# Antibody variants against a transposase InsH protein

The target is a transposase InsH N-terminal domain-containing protein from Pseudomonadota.

Target sequence: MLSLFADQERKAKLDSLGDPLTLLNKHVDFAALAVEIDRWAPRPSRAKGGRSPYPTELMTRLLILQHLFNLSDEQMEYQLLDRMSFQRFAGLKHAGRVPDRNTICVFRERLLQANVEHQIFAEVHRQLQ

Starting Fv, numbered sequentially along each chain: VH: QVQLQESGPGLVKPSETLSLTCTVSGFWDFPVNLHWVRQAPGKGLEWLGVINFLTWSDYNTPFTSRLTISVDTSKNQFSLKLSSVTAADTAVYYCARTFHVGSDHWGQGTLVTVSS VL: EIVLTQSPDFQSVTPKEKVTITCRASQSILGALHWYQQKPDQSPKLLIKHASTLQSGIPSRFSGSGSGTDFTLTINSLEAEDAATYYCQQKFFLRATFGQGTKLEIK

In silico complex, binder last:
Amino acid sequence: MLSLFADQERKAKLDSLGDPLTLLNKHVDFAALAVEIDRWAPRPSRAKGGRSPYPTELMTRLLILQHLFNLSDEQMEYQLLDRMSFQRFAGLKHAGRVPDRNTICVFRERLLQANVEHQIFAEVHRQLQ
Amino acid sequence: QVQLQESGPGLVKPSETLSLTCTVSGFWDFPVNLHWVRQAPGKGLEWLGVINFLTWSDYNTPFTSRLTISVDTSKNQFSLKLSSVTAADTAVYYCARTFHVGSDHWGQGTLVTVSS
Amino acid sequence: EIVLTQSPDFQSVTPKEKVTITCRASQSILGALHWYQQKPDQSPKLLIKHASTLQSGIPSRFSGSGSGTDFTLTINSLEAEDAATYYCQQKFFLRATFGQGTKLEIK
Repeated sequence: MLSLFADQERKAKLDSLGDPLTLLNKHVDFAALAVEIDRWAPRPSRAKGGRSPYPTELMTRLLILQHLFNLSDEQMEYQLLDRMSFQRFAGLKHAGRVPDRNTICVFRERLLQANVEHQIFAEVHRQLQ
Repeated sequence: QVQLQESGPGLVKPSETLSLTCTVSGFWDFPVNLHWVRQAPGKGLEWLGVINFLTWSDYNTPFTSRLTISVDTSKNQFSLKLSSVTAADTAVYYCARTFHVGSDHWGQGTLVTVSS
Repeated sequence: EIVLTQSPDFQSVTPKEKVTITCRASQSILGALHWYQQKPDQSPKLLIKHASTLQSGIPSRFSGSGSGTDFTLTINSLEAEDAATYYCQQKFFLRATFGQGTKLEIK
């Protein structure tokens, strides 16, 4: 039986096509891209006494996963908790401490307000050529 | 603004190959995912398949043997080829782009009639 | 394969009334359910994404709800311009499925 959480037919399809996360890591310099994103859309001032926001590189990797697999913010949060491969790709050290849907949404809104989200995908596309 | 335009012959003979192109244009025209959807006259929407920015494609199960979706990323042109067509393949064919979730940009659609 | 079943197939409705359209998925899709409106001779138009998030530019009389397998589109005060066919769609890991459609007419 196919289910959304353990879509085994879809997992087998992904494996047969090659590991897209390996391809992304090989061809895309996410660290350099994160530096450019911070220039294009400067990080908001840190909240007094609050936790630091997640690094821009991590959030950028999540944005790419989200679009690659066509996931909503809710699905992205769920898949991060459920999938070791996503956690490793993002550089998350603790399975129980992942960005939630609101954190993902706020990051995307920051990029949208700076009108740079398309530039991120254009740059990723350029690096994969 | 992003525009999608389907193009191709409006008439195809039975047993031949239906071939369509979707051209994506506009200021921010990097395609993330592009879907093909069709609608037979008086019928509902039928999803055909998708291709993403890594050129990975997936097809609706009934079409896996007849359908090929491809992309020329240098031209932002997406192609659909459906082989061995019959009258049942007569439909309006749409391309649709997904940037986040949900298809937020659709072409105008192009009618393809399969008739001898 | 995920099958989406809409109800009703057709509904004739008086202006200003509340309209409810349902979509049932053959297995859980969490909140990965989207609603489209299609008027005659037009391309489909996205109304609601992620079960309940209203797309920019869509009137607030439209709302969506549900999670798992049961989803609802609601039009709280029907306008004449809402006469159209409505489709639910699921998308997960690039694949998509449409419901069979619900045609709304104005009495």

All structures and outcomes described here are computed predictions, not laboratory measurements.

## Round 1: heavy W56M

Heavy W56M gives much higher predicted affinity than the starting design and becomes the incumbent. The tryptophan rests against target L17, whereas methionine reaches target P20, L68 and F69, and heavy N33 gains a hydrogen bond to target N70. A flexible nonpolar chain probably fits this hydrophobic patch better than a rigid indole.

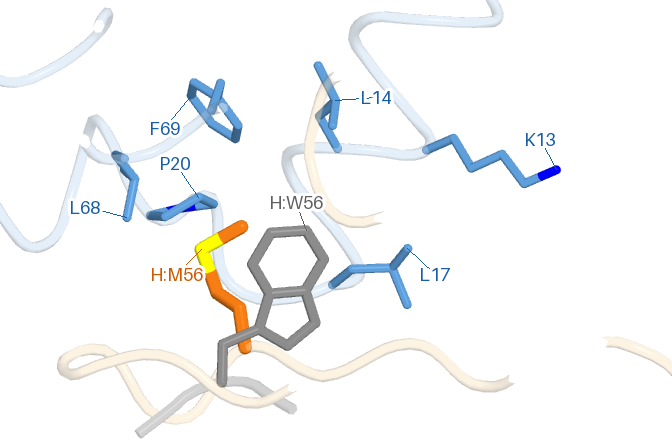
Heavy W56M near target L17, P20, L68 and F69, with the old side chain gray, the new one orange and target residues blue. Throughout, dashed lines are the polar contacts of just the one model drawn; a bond that most other predictions lack is treated as absent in the text.

## Round 2: heavy F53S

With heavy F53S, predicted affinity is much lower than the incumbent's. The phenylalanine only grazes target L68, yet the serine variant cannot be placed reliably on the target. So slight a contact does not explain the loss, though nonpolar bulk may support CDR-H2.

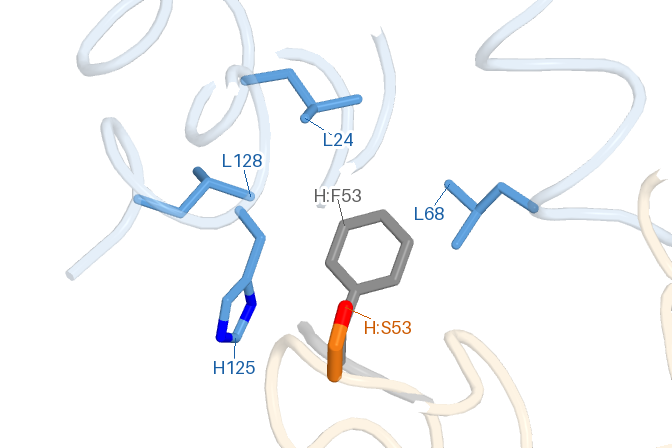
Heavy F53S, overlaid on the earlier pose, with target L24, L68, H125 and L128.

## Round 3: light F92H and L94Y

Light F92H with L94Y is computed to be strongly unfavorable. In the incumbent, light F92 lies against target L71, Q75 and Q79, while light L94 skims target L68 and N70. Both replacements add polarity, but the variant has no dependable pose, and neither can be blamed alone.

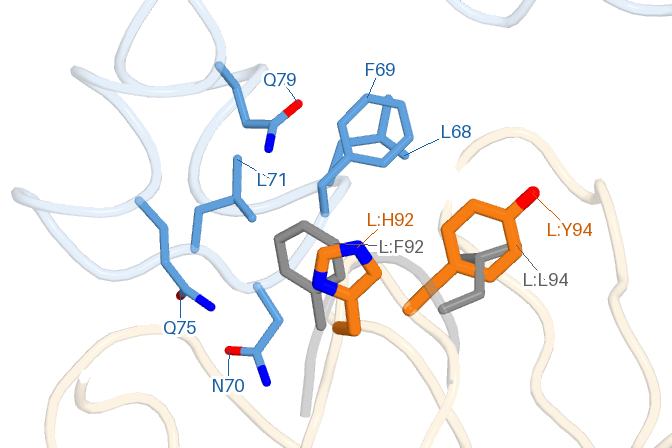
Light F92H and L94Y with target L68, N70, L71, Q75 and Q79.

## Round 4: heavy L54W

Heavy L54W sharply lowers predicted affinity. Tryptophan keeps the leucine's contacts with target L24 and L68 but trades P20 for L128. Elsewhere, heavy N33 and V101 lose target N70, and heavy H100 loses target R108, suggesting that the bulky ring displaces neighboring loops.

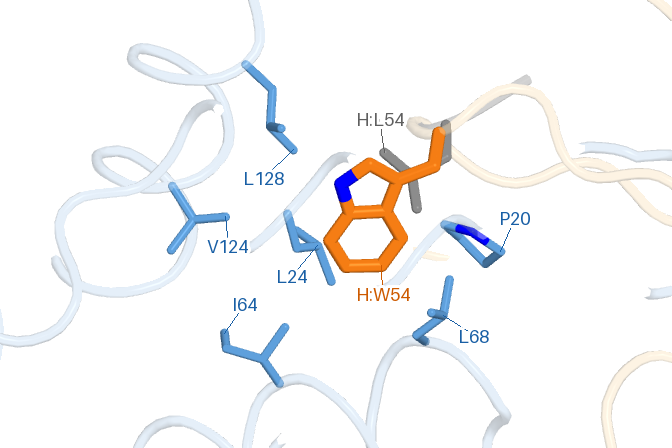
Heavy L54W with target P20, L24, L68 and L128.

## Round 5: light K91D and F93W

Predicted affinity is far lower for light K91D with F93W. In the incumbent, light K91 touches target N70, and light F93 nestles among target F69, Q79, R83 and F86. The variant adopts a different pose, with both new residues forming backbone hydrogen bonds to target Q119. The charge reversal, the larger ring or both could be responsible.

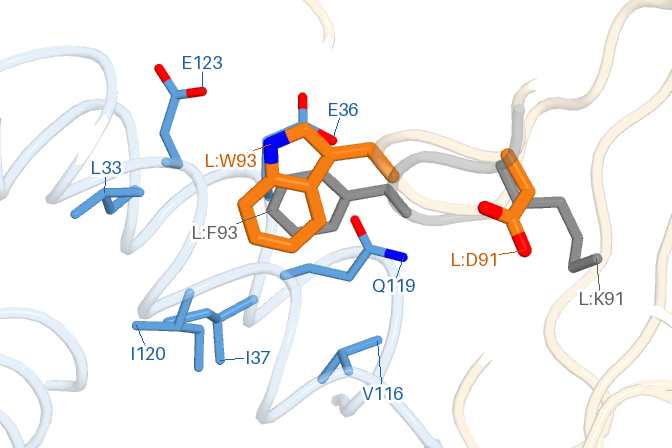
Light K91D and F93W, with the earlier binder overlaid on the new pose, near target E36, Q119, I120 and E123.

## Round 6: heavy V101G

Heavy V101G is computed to be favorable and joins heavy W56M in the incumbent. Valine leans on target N70 and L71, whereas glycine hydrogen-bonds to N70 through its backbone. Heavy N33 loses its own bond to target N70, and light L30 gains a backbone bond to target S72. Removing the side chain plausibly lets the main chain approach this polar target loop.

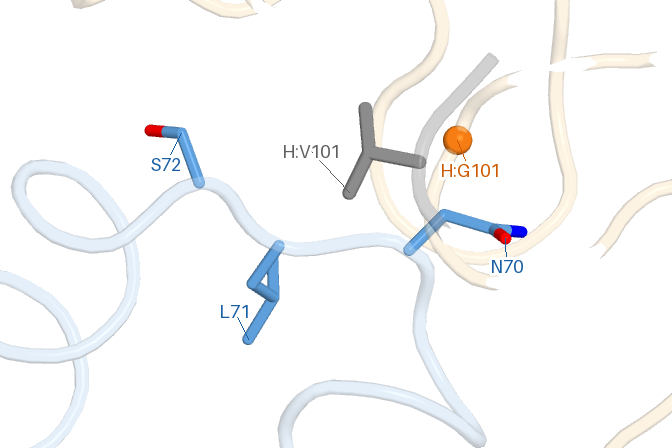
Heavy V101G with target N70, L71 and S72.

## Round 7: heavy H100K

Heavy H100K makes predicted affinity much lower. Histidine contacts target Q66, H67 and R108 and hydrogen-bonds to the backbone of target L71. Lysine instead forms a salt bridge with target E117, which apparently cannot replace the ring's combined packing and hydrogen bonding.

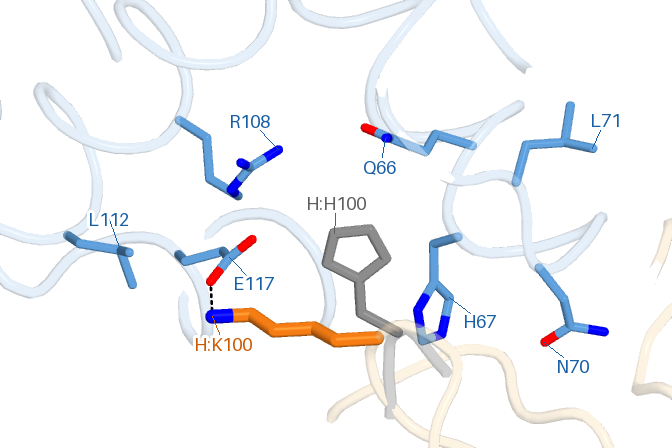
Heavy H100K with target Q66, H67, L71, R108 and E117.

## Round 8: heavy N52V

The heavy N52V change is computed to be highly unfavorable. Asparagine brushes target L68, while valine makes no lasting contact, and heavy P31 loses target F121. These small differences explain little, but a β-branched residue may distort CDR-H2.

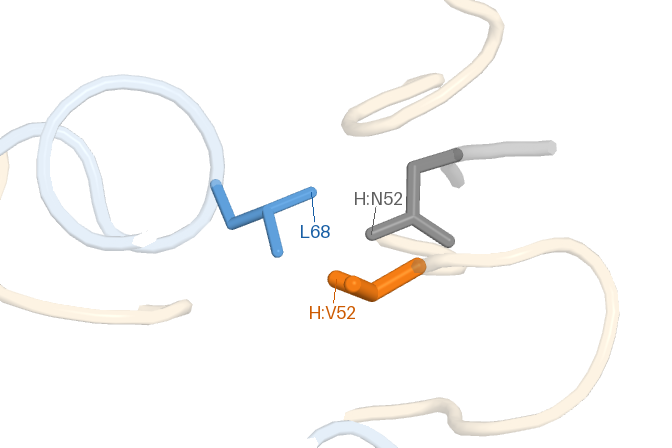
Heavy N52V with target L68.

## Round 9: heavy P31F and light F93N

Together, heavy P31F and light F93N give far lower predicted affinity. The proline sits against target H67, L68 and F121, and the phenylalanine against a largely hydrophobic patch including target L17, F69, L71 and F86. No reliable pose emerges, and the effects of enlarging one residue and making the other polar cannot be separated.

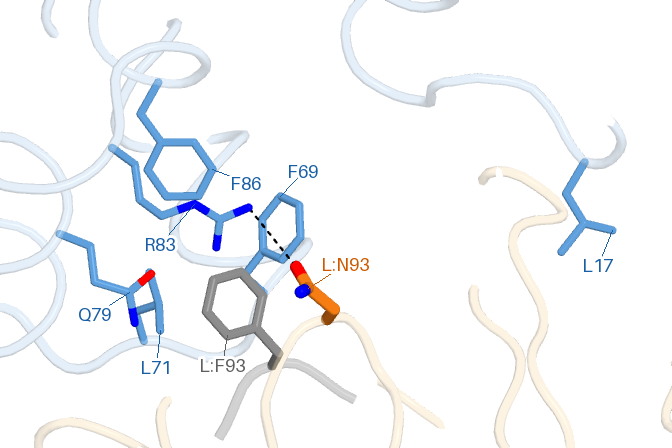
Light F93N with target L17, F69, L71, Q79, R83 and F86.

## Round 10: light A32T

Predicted affinity is lower with light A32T. Alanine scarcely reaches target S72 and Q75, whereas threonine presses on both and hydrogen-bonds to Q75. However, light I29 and L30 lose their backbone bonds to target Q75 and S72, respectively, so the added bulk may push CDR-L1 out of position.

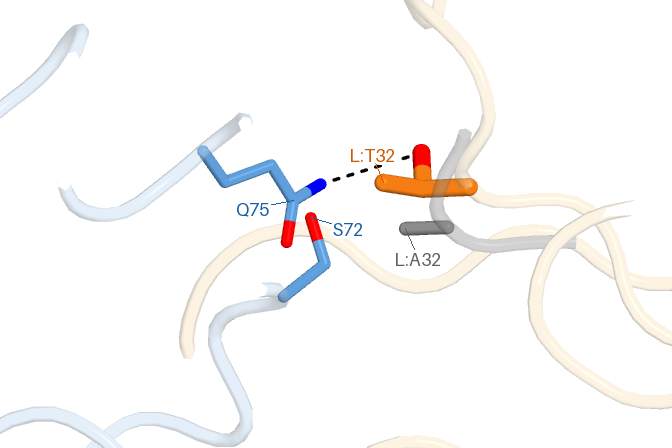
Light A32T with target S72 and Q75.

## Round 11: heavy F53Q

Heavy F53Q is computed to be strongly unfavorable. In the current incumbent, the phenylalanine lies against target H125 and L128, while the glutamine variant's placement is uncertain. Taken with the serine result, this suggests that the position needs a nonpolar side chain.

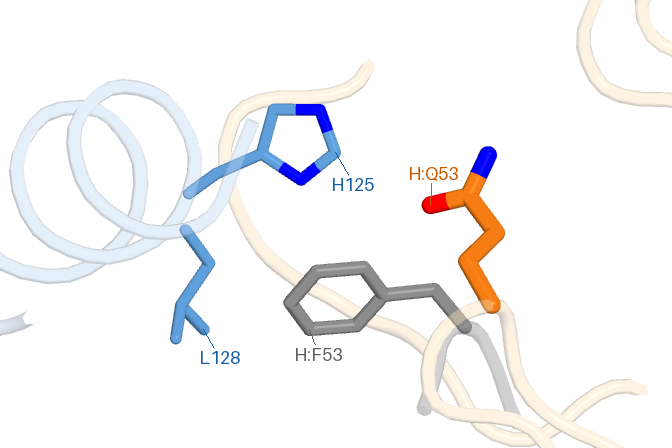
Heavy F53Q, overlaid on the earlier pose, with target H125 and L128.

## Round 12: light G31N

Light G31N leaves predicted affinity essentially unchanged and is not kept. Glycine grazes target S72, whereas asparagine hydrogen-bonds to it and touches target E74. These gains may be offset by the loss of backbone bonds from light I29 and L30 to target Q75 and S72.

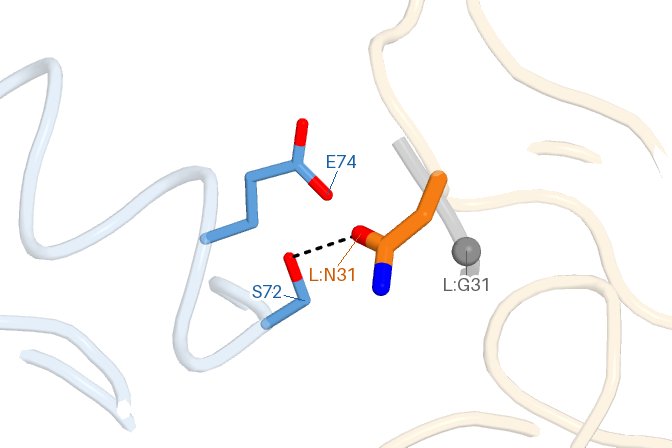
Light G31N with target S72 and E74.

## Round 13: heavy F53I and light K91N

Predicted affinity is higher with heavy F53I and light K91N, and both enter the incumbent. Isoleucine stays nonpolar, keeping target H125 but releasing L128. Where lysine simply rests on target N70, asparagine hydrogen-bonds to that residue's backbone and, through its own backbone, to target Q75. Light F92 meanwhile loses target L71, Q75 and Q79. The new bonds may outweigh the lost packing, but neither change is tested alone.

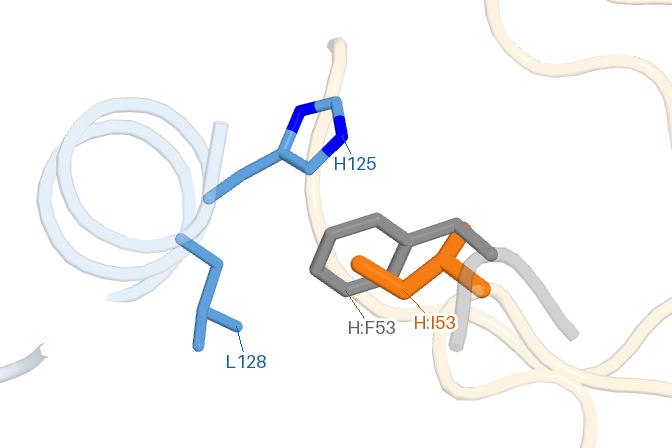
Heavy F53I with target H125 and L128.

## Round 14: heavy T98P

Heavy T98P yields much lower predicted affinity. Threonine only skims target N70, and proline holds no stable contact. The pose shifts, however, and heavy F99 leaves target H67, H118 and F121. Proline's constrained backbone probably reshapes CDR-H3 at a cost that the loop's new hydrogen bonds do not repay.

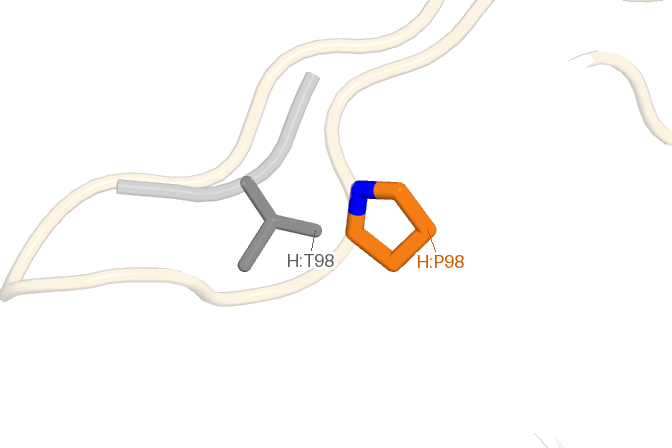
Heavy T98P, with the earlier binder overlaid on the new pose.

## Round 15: heavy F99L

Heavy F99L is computed to be roughly neutral, so the incumbent stands. Phenylalanine spans target H67, E117, H118 and F121, whereas leucine retains only H67. Heavy F27 picks up target H118, which may compensate for the smaller side chain.

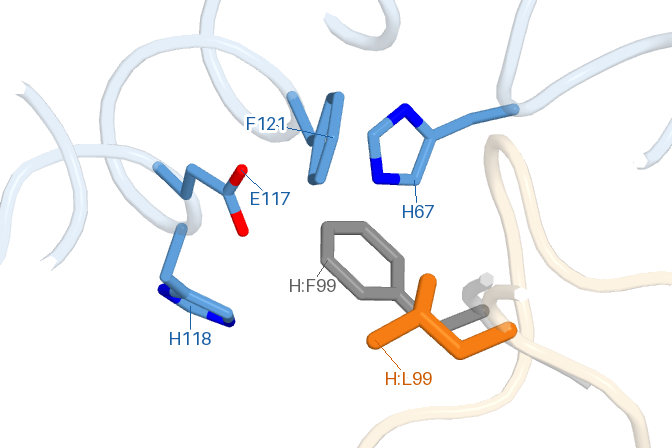
Heavy F99L with target H67, E117, H118 and F121.

## Round 16: heavy D29V and light F93G

Predicted affinity hardly moves with heavy D29V and light F93G, and neither is retained. Valine settles against target H125, which aspartate only grazes. Glycine gives up the ring's broad packing and merely brushes target F69, N70 and L71. A gain may balance a loss, or the ring may matter less than its contacts suggest.

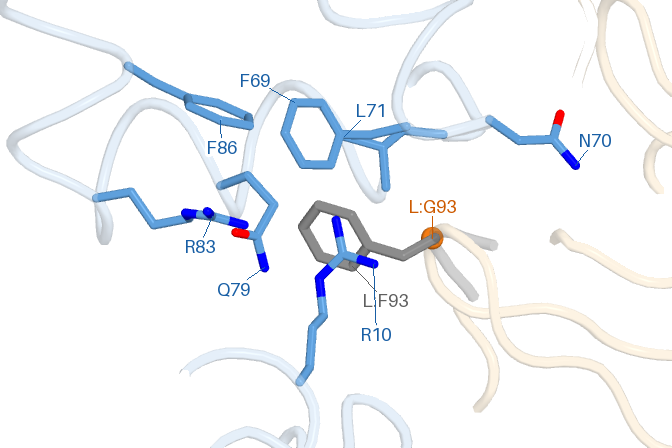
Light F93G with target F69, N70, L71, Q79, R83 and F86.

## Round 17: heavy F99Y

Heavy F99Y has about the same predicted affinity as the incumbent and is not adopted. Tyrosine keeps target H67 and F121, loses H118 and hydrogen-bonds to E117, while heavy D29 gains a bond to target H125. The new bonds may do little more than replace bonds to water.

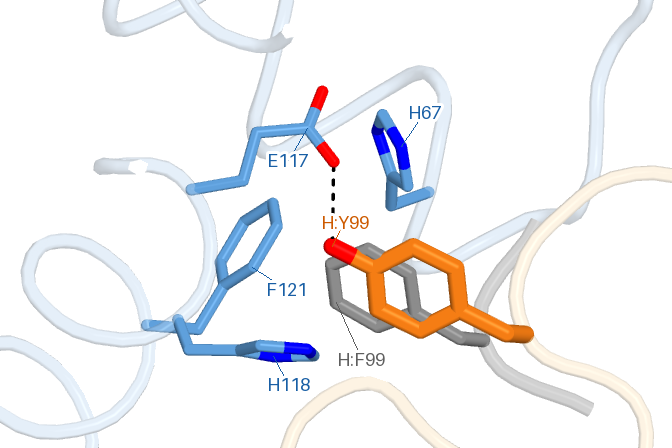
Heavy F99Y with target H67, E117, H118 and F121.

## The design with heavy F53I, W56M, V101G and light K91N

The best design overall carries these four changes, and its predicted affinity is much higher than that of the start.

Final sequence: VH: QVQLQESGPGLVKPSETLSLTCTVSGFWDFPVNLHWVRQAPGKGLEWLGVINILTMSDYNTPFTSRLTISVDTSKNQFSLKLSSVTAADTAVYYCARTFHGGSDHWGQGTLVTVSS VL: EIVLTQSPDFQSVTPKEKVTITCRASQSILGALHWYQQKPDQSPKLLIKHASTLQSGIPSRFSGSGSGTDFTLTINSLEAEDAATYYCQQNFFLRATFGQGTKLEIK

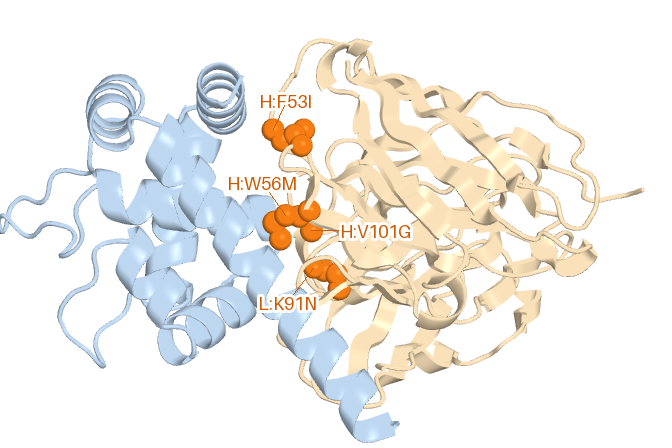
The whole final complex, with the target pale blue, the binder pale orange and side chains that differ from the start as orange spheres.

The predictions favor moderately sized nonpolar side chains in CDR-H2: heavy I53 against target H125, heavy L54 against target P20, L68 and L128, and heavy M56 against target P20 and F69. Along the target's N70 to S72 loop, they favor hydrogen bonds involving backbone atoms, supplied by heavy H100 and G101 and light L30 and N91. Small residues at heavy 101 and light 32 appear to permit this close approach.

Heavy F30 and P31 cover target F121 and H125, and heavy F99 and light F93 add broad aromatic contacts. Heavy 99 also accepts leucine or tyrosine, while glycine at light 93 is tolerated at least alongside heavy D29V.

The predictions disfavor polar residues at heavy 53, tryptophan at heavy 54 or 56, valine at heavy 52, proline at heavy 98, lysine at heavy 100 and threonine at light 32. They give no reward for a new polar contact that costs established backbone hydrogen bonds.